The target was NADH dehydrogenase subunit E from Roseobacteraceae, or possibly one domain of it. Its site combined a helical surface, a neighbouring pair of short strands and the positively charged N-terminus.

Target sequence: MKRMMAAASAGLVLTLGACIAPPEGVNPEDVQEYKLAAASIGCEMATEADFQPVELQAGLTREQSTGITSYLLSKGEAERLPGGGVKLTTGACS

Starting antibody Fv: VH: QVQLVQSGAEVKKPGASVKVSCKAFGYFFGISEIHWVRQAPGQGLEWVGWIFPLDGYTNYAQKFQGRVTMTRDTSISTAYMELSRLRSDDTAVYYCARLSNKKSGDAIWGQGTMVTVSS VL: DIQMTQSPSSVSASVGDRVTIACRASESIDDYLNWYQQRPGKAPQLLIYAASNLASGVPSRFSGSGSGTDFTLTINSLQPEDFATYYCQQSYSDPLTFGGGTKLEIK

Residues are numbered sequentially along each chain, and those marked VH or VL belong to the binder. Every structure and binding outcome here came from computation rather than experiment. Each step was a variant of the baseline, meaning the best design up to that point, and was ranked against it.

## Step 1: VH Y57L

With VH Y57L, predicted binding was greatly diminished. VH Tyr57 had rested against target Arg80, and the leucine variant could not be placed reliably on the target. A flat aromatic ring may suit arginine's planar charged group better than a branched side chain does. The starting design remained the baseline.

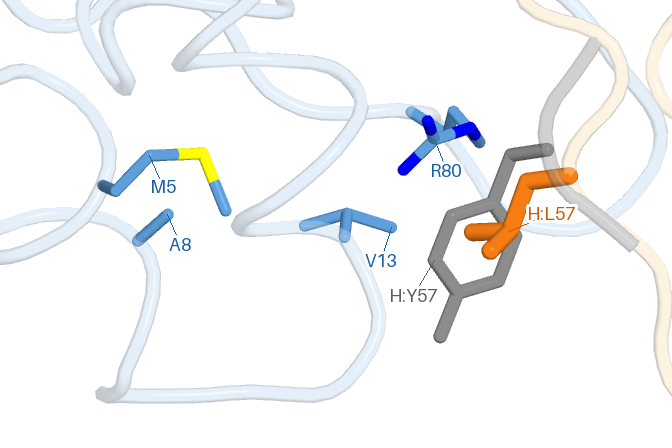
VH Y57L, with the old side chain in gray, the new one in orange, and target Met5, Ala8, Val13 and Arg80 in blue. The close-ups each come from a single predicted structure, whose polar contacts are dashed; the text follows the consensus of the predictions, so the two can differ.

## Step 2: VH S104V/VL Y32D

VH S104V/VL Y32D was predicted to be a better binder, and both changes were carried forward. VH position 104 made no lasting target contact as serine or valine. VL Tyr32 had touched target Met1 and Lys2 and hydrogen-bonded to the Lys2 backbone. The aspartate kept none of this, while VL Leu96 gained contact with target Arg3.

These contacts did not explain the gain. Extra negative charge might suit the basic N-terminus, but neither change was tested alone.

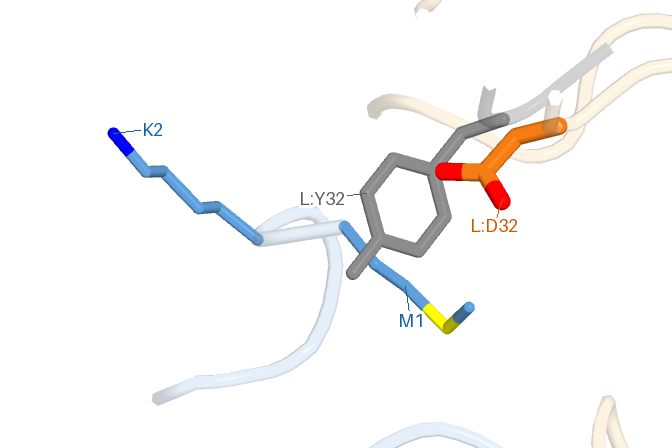
VL Y32D with target Met1 and Lys2.

## Step 3: VH F28R/Y57F

For binding to the target, VH F28R/Y57F was computed to be highly detrimental. VH Phe28 had nestled against target Glu48, Phe51 and Arg62. Arginine kept only the packing against Glu48 and brought its positive charge close to Arg62. VH Phe57 still lay against target Arg80, making position 28 the likelier source of the loss.

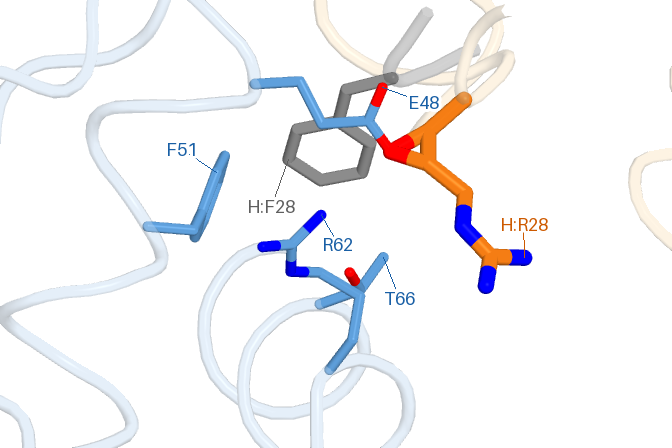
VH F28R with target Glu48, Phe51, Arg62 and Thr66.

## Step 4: VH G30A/K102P

The predicted consequence of VH G30A/K102P was that binding improved, so the pair joined the baseline. VH Ala30 grazed target Thr66, where glycine had made no regular contact. VH Pro102 settled against target Met1, which the lysine had only brushed.

Elsewhere, VH Glu33 gained packing against target Gly83 and VH Leu54 reached target Ser70, while VH Asn101 let go of Gly83 and VL Leu96 of target Arg3. Both changes restrict backbone motion and may have steadied their loops, though their contributions could not be separated.

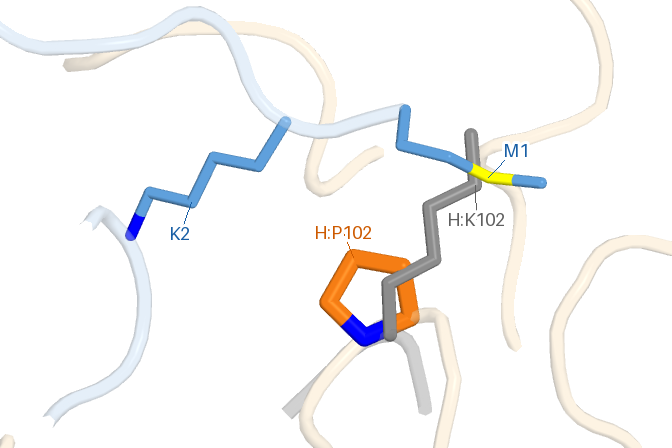
VH K102P with target Met1 and Lys2.

## Step 5: VH F28L/L54I

After VH F28L/L54I, the binder was expected to hold the target more loosely than the baseline did. VH Leu28 kept the ring's packing partners but lost the backbone hydrogen bond to target Glu48. VH Leu54 had stretched along target Thr66, Thr69, Ser70 and Leu73, whereas isoleucine reached only the threonines. VH Glu33 also lost its hold on target Gly83. Both replacements were hydrophobic, suggesting that shape mattered too.

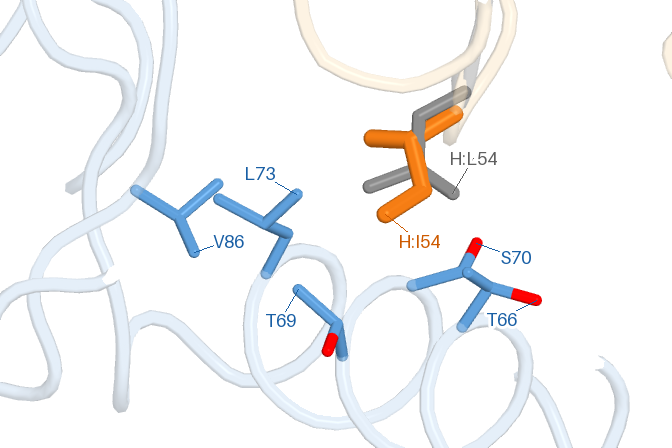
VH L54I with target Thr66, Thr69, Ser70, Leu73 and Val86.

## Step 6: VH E33N/VL D32V

Making VH E33N/VL D32V sent predicted binding down. VH Asn33 still touched target Gly83 but lacked the glutamate's hydrogen bond to its backbone, perhaps because asparagine is shorter. VL Asp32 lay against target Met1 in this baseline, and valine lost that contact. The pair also removed two negative charges, which may have weakened attraction to the target's N-terminus.

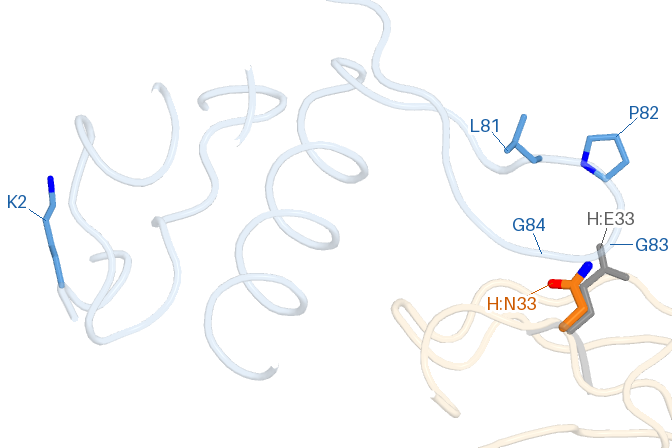
VH E33N with target Lys2, Leu81, Pro82, Gly83 and Gly84.

## Step 7: VH L54H/D55R

In the VH L54H/D55R mutant, modelled binding was sharply diminished. VH Leu54 had lined the target helix, while VH Asp55 had touched target Leu73 and formed a salt bridge with target Arg80. The variant gave no trustworthy pose, so its contacts were unknown. Reversing the charge beside Arg80 and making the helix contact more polar could each have hurt.

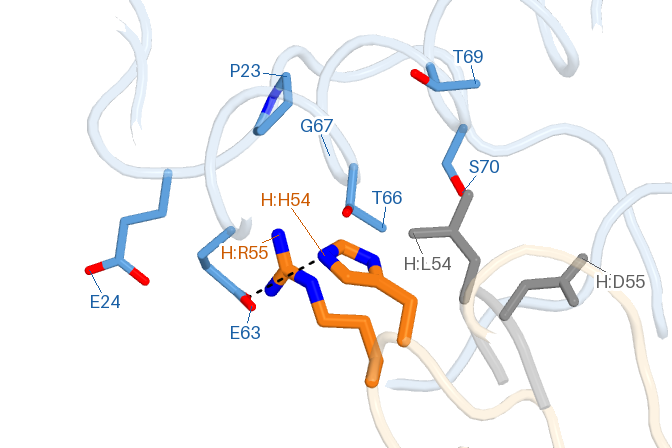
VH L54H/D55R with target Pro23, Glu24, Glu63, Thr66, Gly67, Thr69 and Ser70.

## Step 8: VH D55E/VL D32V

The prediction marked VH D55E/VL D32V as a much worse binder. VH Glu55 stayed against target Leu73 but traded the Arg80 salt bridge for a hydrogen bond to target Ser70. VL Val32 again lost target Met1. VH Phe52 slipped off target Val86 and VH Leu54 off target Thr66, and new contacts with target Gly83 and Lys2 did not compensate. Glutamate's extra carbon may have misplaced the charge, although this change was not isolated.

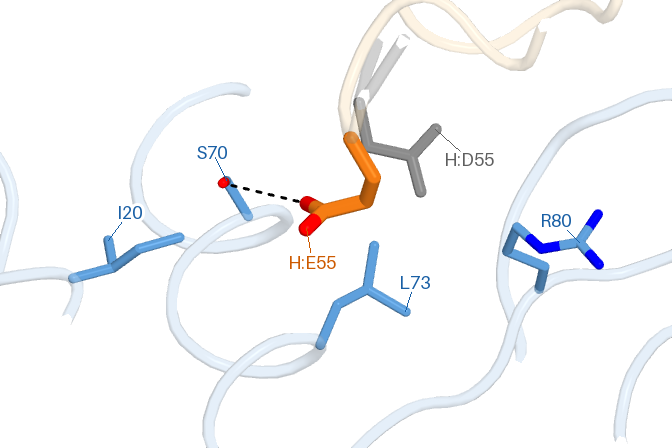
VH D55E with target Ile20, Ser70, Leu73 and Arg80.

## Step 9: VH L54P/VL D30L

VH L54P/VL D30L was strongly detrimental to predicted binding. VH Pro54 retained target Leu73 and made a backbone hydrogen bond to target Ser70, but gave up leucine's packing against Thr66, Thr69 and Ser70. VL Leu30 just skimmed target Met1, where aspartate had lacked a stable contact in the baseline.

Nearby contacts shifted too: VH Tyr27 met target Glu48 and Arg62, while VH Phe28 left Arg62. Proline may have reshaped its loop and altered how the binder sat.

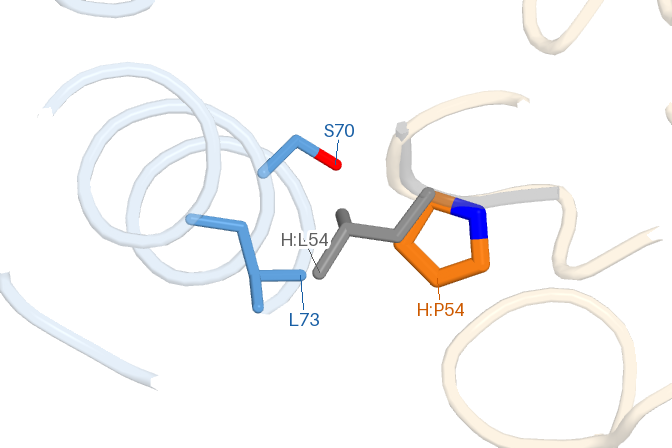
VH L54P with target Ser70 and Leu73, with the old binder overlaid on the new pose.

## Step 10: VH F28Y

As for VH F28Y, computed binding improved, and this variant became the baseline. VH Tyr28 preserved phenylalanine's packing against target Glu48, Phe51 and Arg62, along with the backbone hydrogen bond to Glu48. It also added a hydrogen bond to target Thr66. The only chemical difference was a hydroxyl, which probably helped by reaching a polar partner without disturbing the ring's fit.

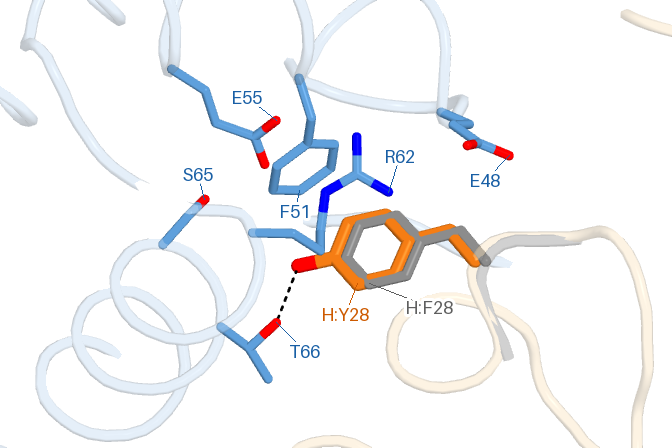
VH F28Y with target Glu48, Phe51, Glu55, Arg62, Ser65 and Thr66.

## Step 11: VH Y28N/VL D94E

After VH Y28N/VL D94E, the modelled grip on the target was far looser than the baseline's. VH Asn28 held on to target Glu48 but lost Phe51, Arg62 and Thr66. VL Glu94 maintained aspartate's salt bridge with target Arg3 and added packing there. Other contacts appeared at target Ala46, Glu48 and Gly84, so the missing ring seemed the most plausible cause.

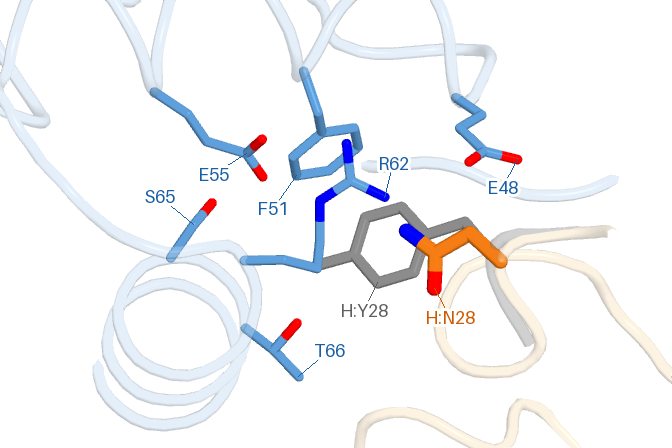
VH Y28N with target Glu48, Phe51, Glu55, Arg62, Ser65 and Thr66.

## Step 12: VH D55Y

When VH D55Y was made, predicted binding went down steeply. No dependable pose emerged to show where the tyrosine sat. VH Asp55 had fitted against target Leu73 while pairing with Arg80, and a bulky neutral ring cannot form that salt bridge. This single change supported the inference that the position suited a small acid.

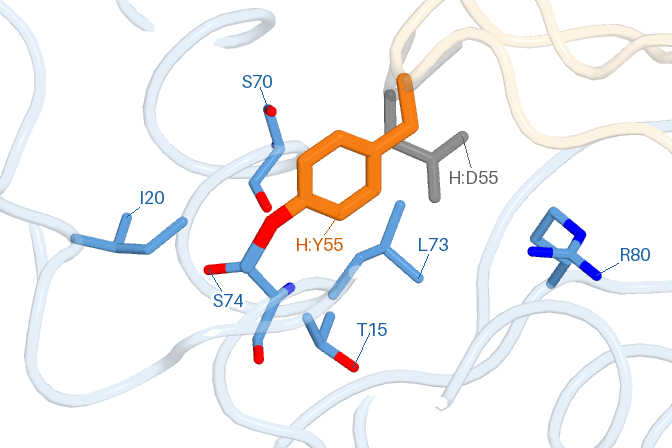
VH D55Y with target Thr15, Ile20, Ser70, Leu73, Ser74 and Arg80.

## Step 13: VH F52N/VL D32F

With VH F52N/VL D32F, computed binding was greatly diminished. VH Phe52 had spanned target Arg80 and Val86, but the smaller, polar asparagine reached only Arg80. VH Leu54 also lost packing against target Thr66 and Ser70. VL Phe32 met target Met4, where aspartate had just grazed Met1. The ring at VH position 52 may have both covered a hydrophobic spot and supported its own loop.

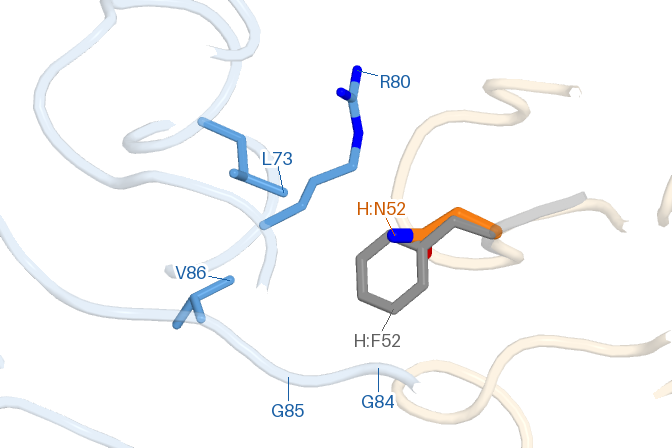
VH F52N with target Leu73, Arg80, Gly84, Gly85 and Val86.

## Step 14: VH Y28D/F52M

VH Y28D/F52M came out as a far worse binder in the prediction. VH Asp28 formed a salt bridge with target Arg62, but lost Phe51 and Thr66 and sat near the like charge of Glu48. VH Met52 touched target Gly84 in place of Arg80 and Val86, and VH Leu54 lost target Thr66 and Leu73.

Together with step 3, this suggested a difficulty for any charge at VH position 28: with target Glu48 and Arg62 both close, either sign met a repelling neighbour.

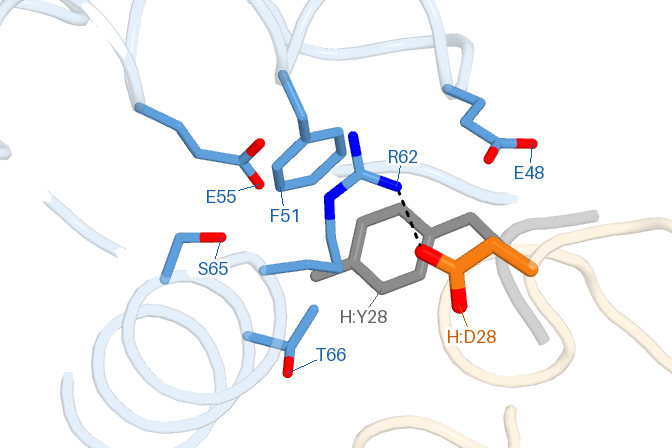
VH Y28D with target Glu48, Phe51, Glu55, Arg62, Ser65 and Thr66.

## Step 15: VH F52I/N101K

For modelled binding, VH F52I/N101K was severely detrimental. VH Ile52 hardly reached target Arg80 and lost Val86. VH Lys101 hydrogen-bonded to the backbone of target Ala46 and lay against Gly83, where asparagine had only brushed Ala46 and Thr47. Those additions apparently could not offset the lost ring, though the lysine may have carried a cost of its own.

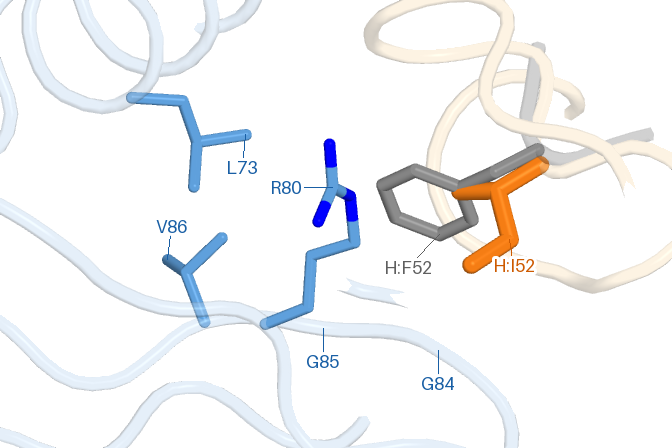
VH F52I with target Leu73, Arg80, Gly84, Gly85 and Val86.

## The best design and what the target wants

The top-ranked design was the one from step 10, carrying VH F28Y/G30A/K102P/S104V and VL Y32D. It was predicted to bind far better than the start, with a confidently modelled interface.

Final sequences: VH: QVQLVQSGAEVKKPGASVKVSCKAFGYYFAISEIHWVRQAPGQGLEWVGWIFPLDGYTNYAQKFQGRVTMTRDTSISTAYMELSRLRSDDTAVYYCARLSNPKVGDAIWGQGTMVTVSS VL: DIQMTQSPSSVSASVGDRVTIACRASESIDDDLNWYQQRPGKAPQLLIYAASNLASGVPSRFSGSGSGTDFTLTINSLQPEDFATYYCQQSYSDPLTFGGGTKLEIK

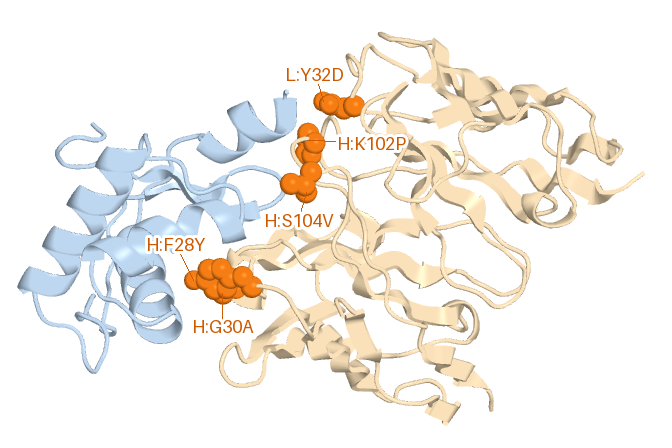
The whole final complex, with the target in pale blue, the binder in pale orange and the side chains that differ from the start as orange spheres.

The predictions favored an interface carried mainly by the first two VH binding loops. At VH position 28 they preferred an aromatic ring against target Glu48, Phe51 and Arg62, especially tyrosine with its hydrogen bond to Thr66. Around target Arg80, they favored the rings of VH Phe52 and Tyr57 plus the short acid VH Asp55, with VH Leu54 lying along the adjacent helix. VH Ile31 contacted target Thr47, Phe51 and the Gly85 backbone, but was never varied.

At the target's N-terminus, the favored design paired the acids VH Glu33 and VL Asp94 with Arg3, set VL Tyr92 against Lys2 and put VH Pro102 on Met1. VH Lys103 added a salt bridge to target Glu44.

The predictions argued against charged or small side chains at VH 28, losing the rings at VH 52 or 57, replacing the leucine at VH 54, and longer or non-acidic residues at VH 55. Most of that evidence came from paired changes, so the firmest preferences were those tested alone: tyrosine over phenylalanine at VH 28, aspartate over tyrosine at VH 55, and tyrosine over leucine at VH 57.